# Fitting an antibody to PqqD

The target is pyrroloquinoline quinone biosynthesis protein PqqD from Micrococcales. Its binding site combines a largely hydrophobic strand with neighbouring helices that carry both nonpolar and charged side chains. The binder is an antibody Fv, numbered sequentially along each chain.

Target sequence: MNAAYRPGPDTGVTVSDDGLSVYVARLPGGPLVVLDGAAALIWVEATTGPATGWVSRVADAVGQAEDAIAADVTAFVADLRARELLQPLAQDESARGTEPA

Starting design: VH: QVQLQESGPGLVKPSQTLSLTCSFSGFSINYLFFVAGWIRQPSGKGLEWLAHISYQDNKRYNPSLKSRLTISKDTSKNQVSLKITSVTAADTAVYFCARSTTAFPFFDSWGQGTLVTVSS VL: DIQMTQSTSSLSASVGDRVTITCRASQSVIVNLNWYQQKPGKAVKLLIYWASRLESGVPSRFSGSGSGTDYTLTISSLQQEDFATYFCQQDVGLPYTFGQGTKLEIK

Folding the sequences together gives this model.
């Protein structure tokens, strides 16, 4: 089962052992960002967890209903994509519901 | 319209603990990408970032002050607090609270500041 | 600590002028440089984040540029409401340090 997203091109990622802090750097000369709290959870689930249900897993981890956070999660992901820190992961033709970038 | 209001003691004696509270109105701190920070300005000096706290209680502190600082939040009161232990005259400053709604440590709203004087 | 220096503490200009405010870091902050505006009696407003990204709701006459150690905030056509103090802040390394501010005065 593939993830929904992968790091952008030329992007370095370091994740803490507990997954609660993520360091992301666009190379060369891009921003260095530290993702903490919910932002780190979103990064980890979006890039490493199964694509199916990944937003629900974030919601569970932060103690909120999925529909209460879905719009904010979508906007955050769109912002990371616009900065080229994140890109959609293409899936093979047997994958369900995958949307290309 | 979001408003942040600092509340503090005005005057604190040396060696005591300084307690500050930032009250939010027009915005719930129960927000996924919330970050709050504390910044101070001693008289005649520049701005000094002290600490920030995220929605998930991830905390970061100014390393030179870390042993004396405690940041916390109370979602039910819609408040963020800072404690500074063992204060000296060097802690005399105007104290500001500020917030971010992007999870990143750049602040879109600030309070007006509250003066704290450390004096015998 | 990374020192942020705004070499001009006060700058005078007329409505319609193009204005540039500078900020220099003592070491590279990559592009992790933010700009704020404070008007008298008003809350501080975020203008630019990460050197060049315009905050939502900020007029397009504001722009930011730079990388490494040297950064600029530009107002392409100064308006009366732009009289304010402007300061930069880096967010690459703890503690997140600020410049001392540049006061923009309307002639």
């Amino acid at each position: 089962m593939n993830a929904a997203y992968r790091p952008g091109p030329d992007t370095g990622v370091t994740v803490s052992d507990d997954g609660l802090s993520v360091y992301v750097a666009r190379l060369p000369g891009g921003p260095l960002v530290v993702l903490d709290g919910a932002a780190a959870l979103i990064w980890v689930e979006a890039t490493t967890g199964p694509a199916t249900g990944w937003v629900s897993r974030v919601a569970d981890a932060v103690g909120q209903a999925e529909d209460a956070i879905a719009a904010d999660v979508t906007a955050f992901v769109a912002d990371l994509r616009a900065r080229e820190l994140l890109q959609p992961l293409a899936q093979d033709e047997s994958a369900r519901g995958t949307e290309p970038a | 319209q979001v408003q942040l209001q600092e509340s503090g003691p005005g005057l604190v004696k040396p060696s005591q603990t300084l307690s500050l509270t930032c009250s939010f109105s027009g915005f719930s701190i129960n927000y996924l990408f919330f970050v709050a920070g504390w910044i101070r300005q001693p008289s005649g000096k520049g701005l000094e970032w002290l600490a920030h706290i995220s929605y998930q209680d991830n905390k970061r502190y100014n390393p030179s002050l870390k042993s004396r600082l405690t940041i916390s939040k109370d979602t039910s009161k819609n408040q963020v607090s800072l404690k500074i232990t063992s204060v000296t005259a060097a802690d005399t400053a105007v104290y500001f609270c500020a917030r971010s709604t992007t999870a990143f440590p750049f602040f879109d709203s600030w309070g007006q500041g509250t003066l704290v004087t450390v004096s015998s | 600590d990374i020192q942020m220096t705004q070499s001009t503490s006060s700058l005078s200009a007329s409505v319609g002028d193009r204005v540039t405010i500078t900020c220099r870091a003592s070491q590279s902050v990559i592009v992790n440089l933010n700009w704020y505006q404070q008007k008298p009696g008003k809350a501080v407003k975020l203008l630019i984040y990460w050197a060049s990204r315009l905050e939502s709701g900020v007029p397009s006459r504001f722009s930011g540029s730079g990388s490494g150690t040297d950064y600029t905030l530009t107002i392409s056509s100064l308006q009366q409401e732009d009289f304010a103090t402007y300061f930069c802040q880096q967010d690459v390394g703890l503690p997140y340090t600020f410049g001392q501010g540049t006061k923009l005065e309307i002639k």

The target's strand runs from G30 to L35, followed by a short loop containing D36. Its helices supply nonpolar residues such as A38, I42, V62, I69 and F76, along with acidic D72 and basic R83. All structures and binding outcomes here come from computation, not measurement.

## The helical surface

Problem: Would the heavy-chain F106→E variant bind better or worse than the starting design?

Solution: Far better, according to the prediction. The phenylalanine in CDR-H3 has no lasting contact with the target, whereas glutamate forms a salt bridge with target R83. Giving this positive charge a partner probably explains the gain, although new contacts also appear elsewhere. This variant becomes the current lead.

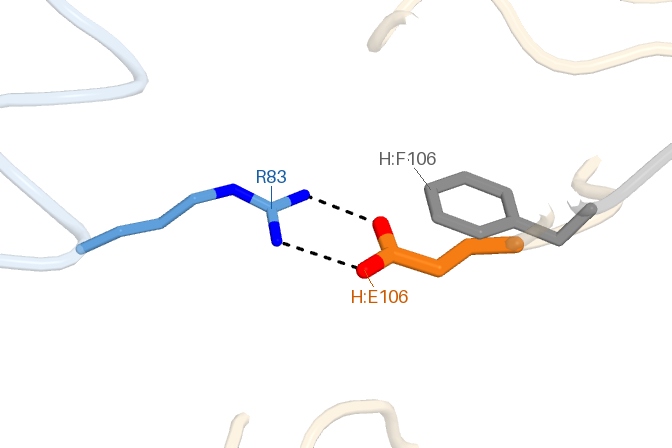
Heavy-chain F106→E beside target R83, with the old side chain gray, the new one orange and target residues blue. Each close-up shows one of several predicted models, with close polar atoms joined by dashes; some don't hold up in repeat predictions, and the text doesn't count them.

Problem: Does heavy-chain F33→L make the current lead stick better?

Solution: Yes, predicted binding improves. Leucine at this CDR-H1 position keeps the contacts with target A39, I42, D72 and F76, giving up V73. Next door, the backbone of heavy-chain L32 gains a hydrogen bond to target D72, so the smaller side chain may let the loop settle more comfortably. The swap is carried forward.

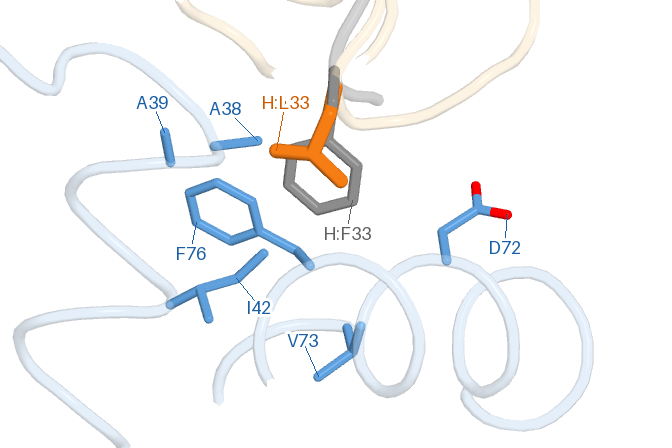
Heavy-chain F33→L among target A39, I42, D72, V73 and F76.

Problem: Is binding preserved, improved or reduced following heavy-chain Y55→N?

Solution: Preserved, in the model. The CDR-H2 tyrosine hydrogen-bonds to target Q64, while the shorter asparagine finds no regular partner. That bond seems to contribute little, perhaps because water can replace it. The current lead keeps tyrosine.

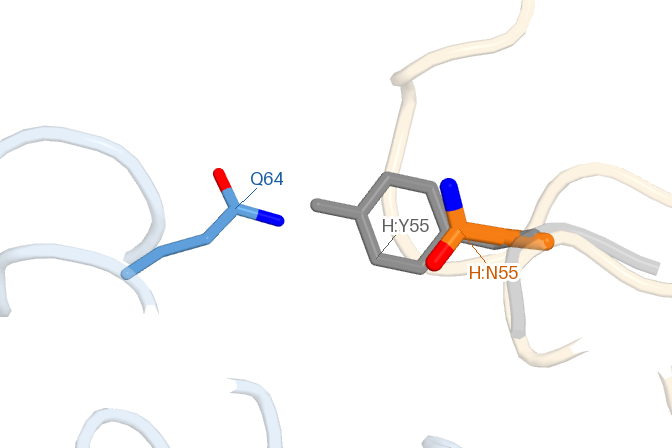
Heavy-chain Y55→N near target Q64.

## The strand and its neighbouring loop

Problem: If the current lead acquires light-chain V31→D, which way does binding move?

Solution: Sharply downward, the prediction says. Valine in CDR-L1 rests against target G30 and P31. Aspartate loses these contacts, and the antibody shifts on the target. A charged group is probably a poor match for a proline ring and a glycine, and the swap is dropped.

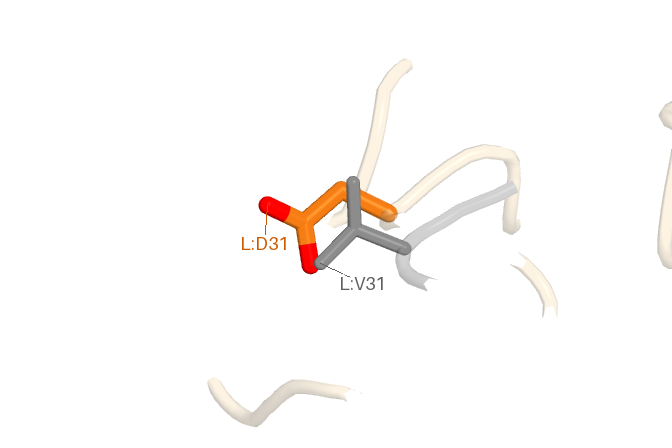
Light-chain V31→D, with the old binder overlaid on the new pose and no target residue near enough to draw.

Problem: Would heavy-chain Q56→D bind better or worse than the current lead?

Solution: Neither; computed binding is about the same. Both versions of this CDR-H2 residue lie against target G37 and A38. Aspartate adds a hydrogen bond to the latter's backbone, but the cost of stripping water from its charge may cancel the benefit. Glutamine stays.

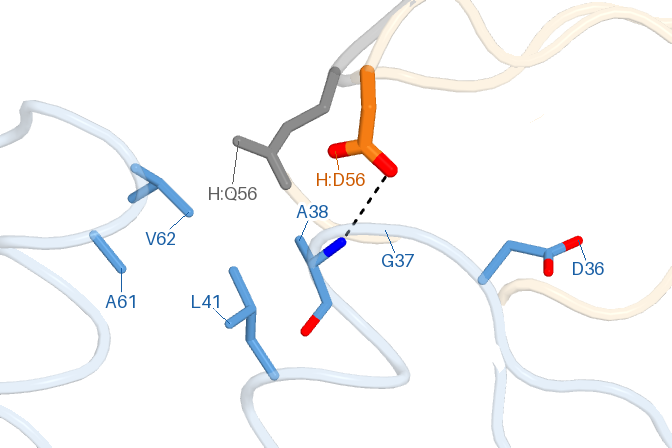
Heavy-chain Q56→D beside target D36, G37, A38 and V62.

Problem: Does light-chain V31→G help the antibody hold the target?

Solution: No, it makes predicted binding worse. Where valine covers target G30 and P31, glycine only grazes the proline, and some heavy-chain contacts with the helices disappear too. Lost packing or a more flexible loop could be responsible. The current lead is unchanged.

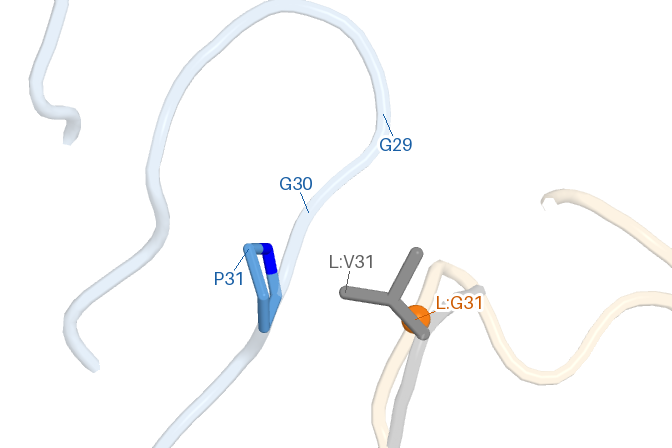
Light-chain V31→G near target G29, G30 and P31.

## Between strand and helix

Problem: Does heavy-chain F104→H preserve, improve or reduce binding?

Solution: It greatly reduces modelled binding. This CDR-H3 phenylalanine spans target V33 and L35 on the strand and R83 on a helix. Of these, histidine keeps only V33. Its smaller, more polar ring probably suits this nonpolar surface poorly, and the swap is set aside.

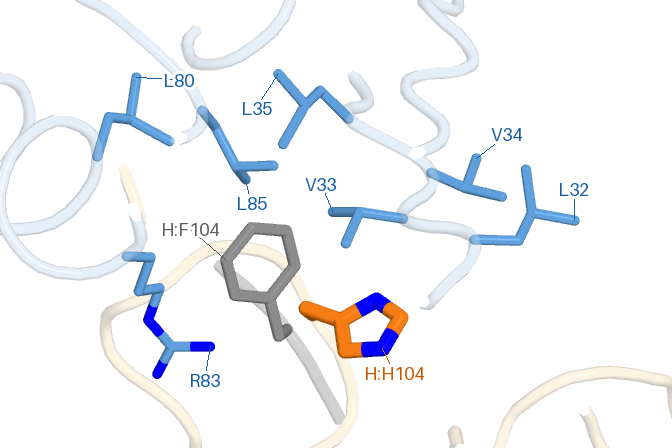
Heavy-chain F104→H among target V33, L35, L80 and R83.

Problem: Suppose the swap is heavy-chain F104→W instead. Where does binding go?

Solution: It is predicted to fall steeply. Tryptophan retains target V33, L35 and R83 and adds F76 and L80, while light-chain R53 loses its hydrogen bond to the backbone of target A82. These contacts do not readily explain so large a drop, though the bigger ring may crowd the site. Phenylalanine stays.

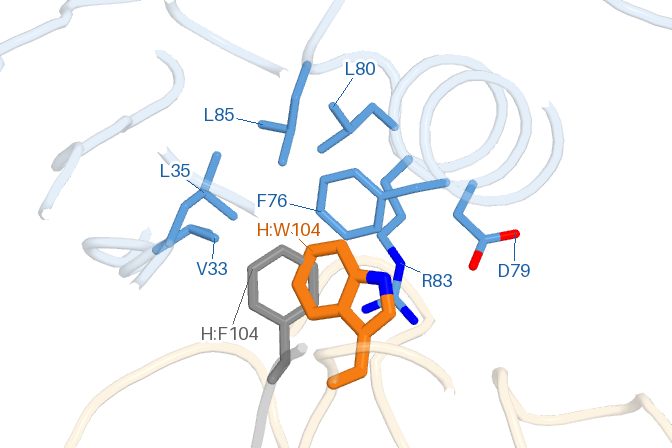
Heavy-chain F104→W among target V33, L35, F76, L80 and R83.

## The flanks of the site

Problem: Would a variant combining heavy-chain Q56→D and light-chain R53→S bind better or worse than the current lead?

Solution: It is expected to bind about equally well. Aspartate stays against target G37 and trades packing on A38 for a hydrogen bond to its backbone. In CDR-L2, serine gives up arginine's bond to the backbone of target A82, but also removes a positive charge near target R26. Gains and losses may offset each other, and neither swap is kept.

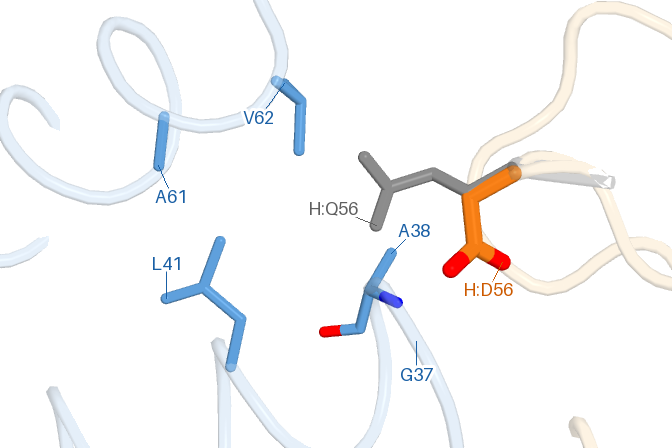
Heavy-chain Q56→D near target G37, A38, L41 and V62.

Problem: Does heavy-chain L32→Y give the antibody a better grip?

Solution: No, predicted binding is much worse. The CDR-H1 leucine nestles among target A38, V62, I69 and D72. Tyrosine still touches target V62 and I69 and hydrogen-bonds to D72, but the pose moves, and heavy-chain L33 loses target A39 and I42. The long ring seems to unseat the loop, so leucine remains.

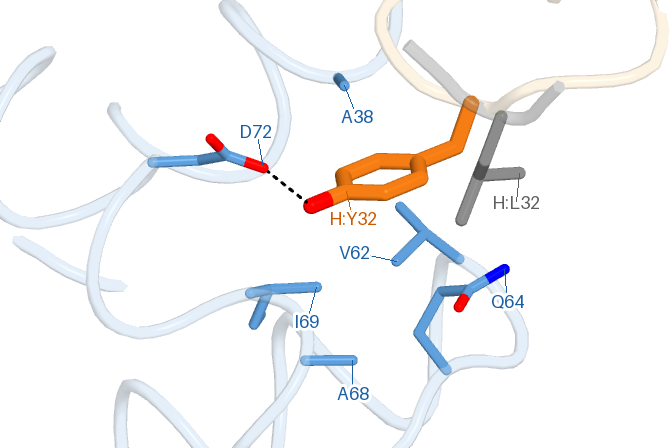
Heavy-chain L32→Y near target A38, V62, I69 and D72, with the old binder overlaid on the new pose.

Problem: Is binding preserved, improved or reduced by light-chain V31→H together with light-chain R53→Q?

Solution: Reduced, by prediction. Neither new residue holds a contact, so valine's packing against target G30 and P31 and arginine's bond to target A82 both go. The other valine swaps make histidine the likelier cause, but this pair does not separate the effects. Both are dropped.

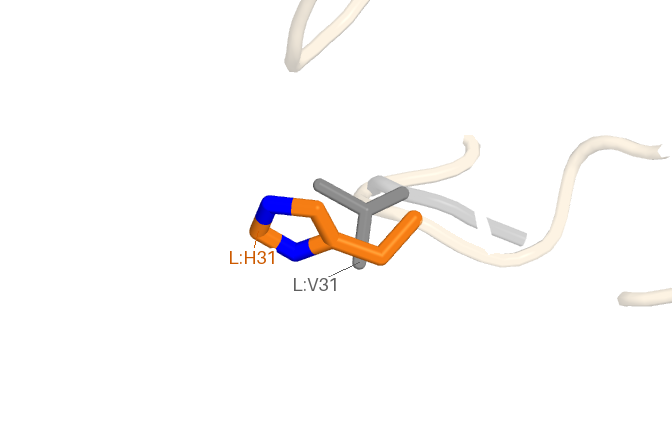
Light-chain V31→H, with the old binder superimposed on the new pose and no target residue within drawing range.

Problem: If the current lead takes light-chain R53→S alone, which direction does binding move?

Solution: Probably nowhere; the prediction stays flat. The bond to target A82 and the like-charge approach to target R26 vanish together, while heavy-chain F104 gains contact with target L80. Arginine appears dispensable, though it stays in the current lead.

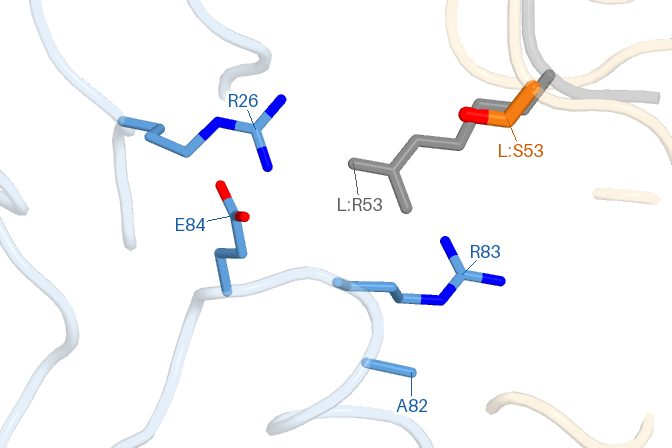
Light-chain R53→S near target R26, A82, R83 and E84.

## Along the strand and across the helices

Problem: Would light-chain V31→G plus light-chain V92→L bind better or worse than the current lead?

Solution: Better, in the prediction. Glycine again only brushes target P31, while leucine in CDR-L3 touches target L32, just as valine does. Since the glycine swap alone is unfavourable in the same background, the benefit points to leucine. Its longer side chain may fit more snugly, although its contact partner is unchanged. Both swaps enter the current lead.

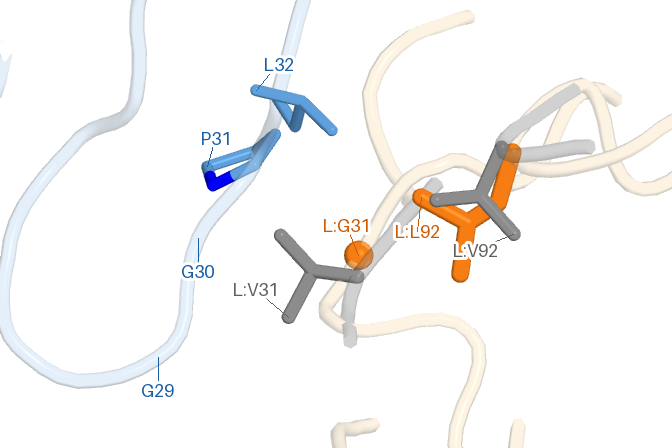
Light-chain V31→G and V92→L beside target G29, G30, P31 and L32.

Problem: Do heavy-chain Y31→S and heavy-chain R60→K together make the antibody stick better?

Solution: No, computed binding stays roughly level. In CDR-H1, serine replaces tyrosine's packing against target D72 with a hydrogen bond. In CDR-H2, lysine does not keep arginine's salt bridge to target D36. Contacts rearrange elsewhere and may compensate, but the separate effects are unknown. Neither swap is carried forward.

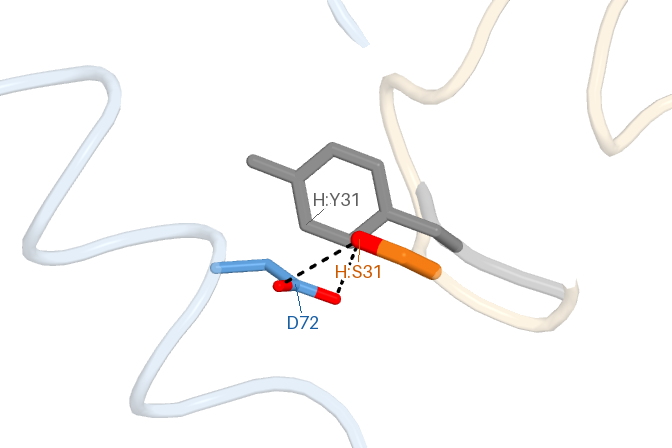
Heavy-chain Y31→S beside target D72.

Problem: Following heavy-chain F104→H and light-chain N32→M, is binding preserved, improved or reduced?

Solution: Predicted binding is severely reduced. In the current lead, the phenylalanine touches target V33, L35, F76 and R83, and the CDR-L1 asparagine hydrogen-bonds to the backbone of target L32. The variant cannot be placed reliably, so its contacts are unknown. Histidine alone is damaging in an earlier variant, leaving methionine's share uncertain. The pair is discarded.

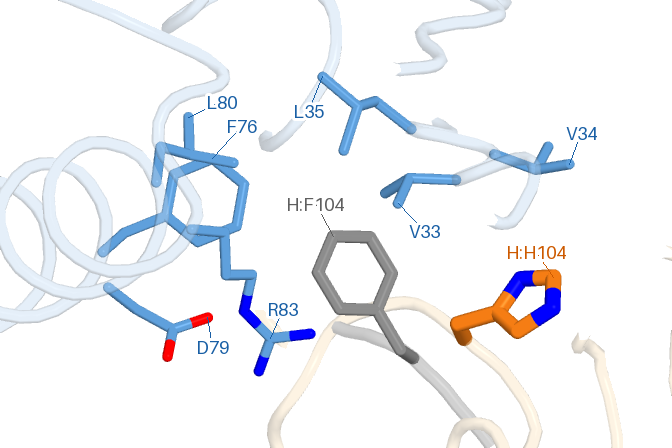
Heavy-chain F104→H with target V33, L35, F76 and R83.

Problem: Were the current lead to acquire light-chain I30→S, which way would binding move?

Solution: Far downward, in the model. Isoleucine in CDR-L1 lies over target G29 and G30, whereas serine merely skims target G30 and P31. Heavy-chain contacts with the helices are lost as well. A sizeable nonpolar side chain here may steady the whole antibody, and isoleucine is retained.

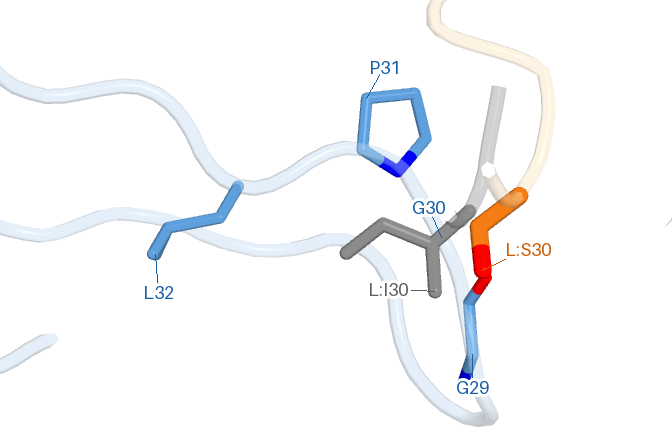
Light-chain I30→S near target G29, G30, P31 and L32.

Problem: Would the light-chain Y49→D variant bind better or worse than the current lead?

Solution: It is predicted to bind far worse. This framework tyrosine leans against target R83. Aspartate, despite its complementary charge, makes no lasting contact and is probably too short to reach. Heavy-chain E106 also ends up near the like charge of target D79. Tyrosine stays.

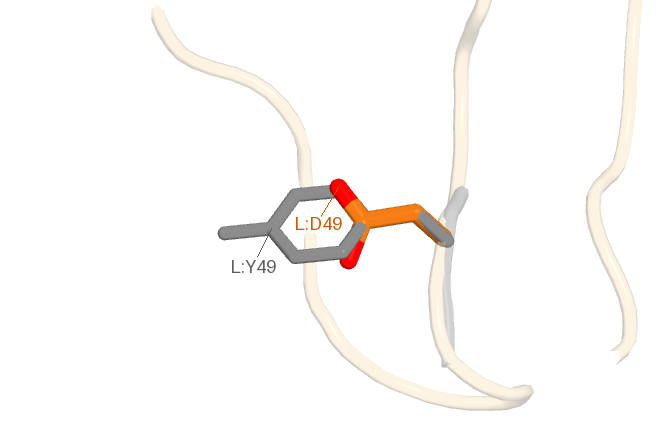
Light-chain Y49→D, with the old binder laid over the new pose and no target residue close enough to show.

## The whole interface

The best design overall carries heavy-chain F33→L and F106→E with light-chain V31→G and V92→L. It is predicted to bind far better than the start, and its interface is modelled with confidence.

Final design: VH: QVQLQESGPGLVKPSQTLSLTCSFSGFSINYLLFVAGWIRQPSGKGLEWLAHISYQDNKRYNPSLKSRLTISKDTSKNQVSLKITSVTAADTAVYFCARSTTAFPEFDSWGQGTLVTVSS VL: DIQMTQSTSSLSASVGDRVTITCRASQSVIGNLNWYQQKPGKAVKLLIYWASRLESGVPSRFSGSGSGTDYTLTISSLQQEDFATYFCQQDLGLPYTFGQGTKLEIK

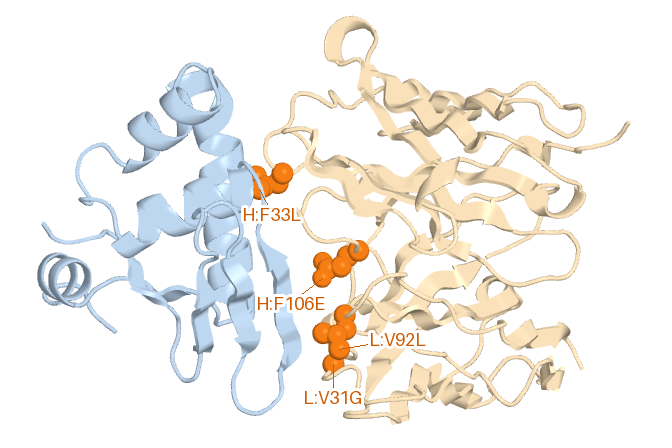
The final complex, with the target pale blue, the binder pale orange and side chains that differ from the start as orange spheres.

Around target R83, the predictions favor glutamate at heavy-chain 106 for a salt bridge and tyrosine at light-chain 49 for packing. Phenylalanine at heavy-chain 104 spans strand and helix, and leucines at heavy-chain 32 and 33 suit the helical surface. Along the strand, they favor isoleucine at light-chain 30 and leucine at light-chain 92. Valine fares better than glycine at light-chain 31 when compared alone, and its pairing with that leucine is untested.

Heavy-chain 55 and 56 and light-chain 53 tolerate the polar swaps tried, as do heavy-chain 31 and 60 when changed together. The predictions discourage histidine or tryptophan at heavy-chain 104, tyrosine at heavy-chain 32, serine at light-chain 30, and aspartate at light-chain 31 or 49. Overall, they favor closely fitted nonpolar side chains, with a negative charge placed where it can reach target R83.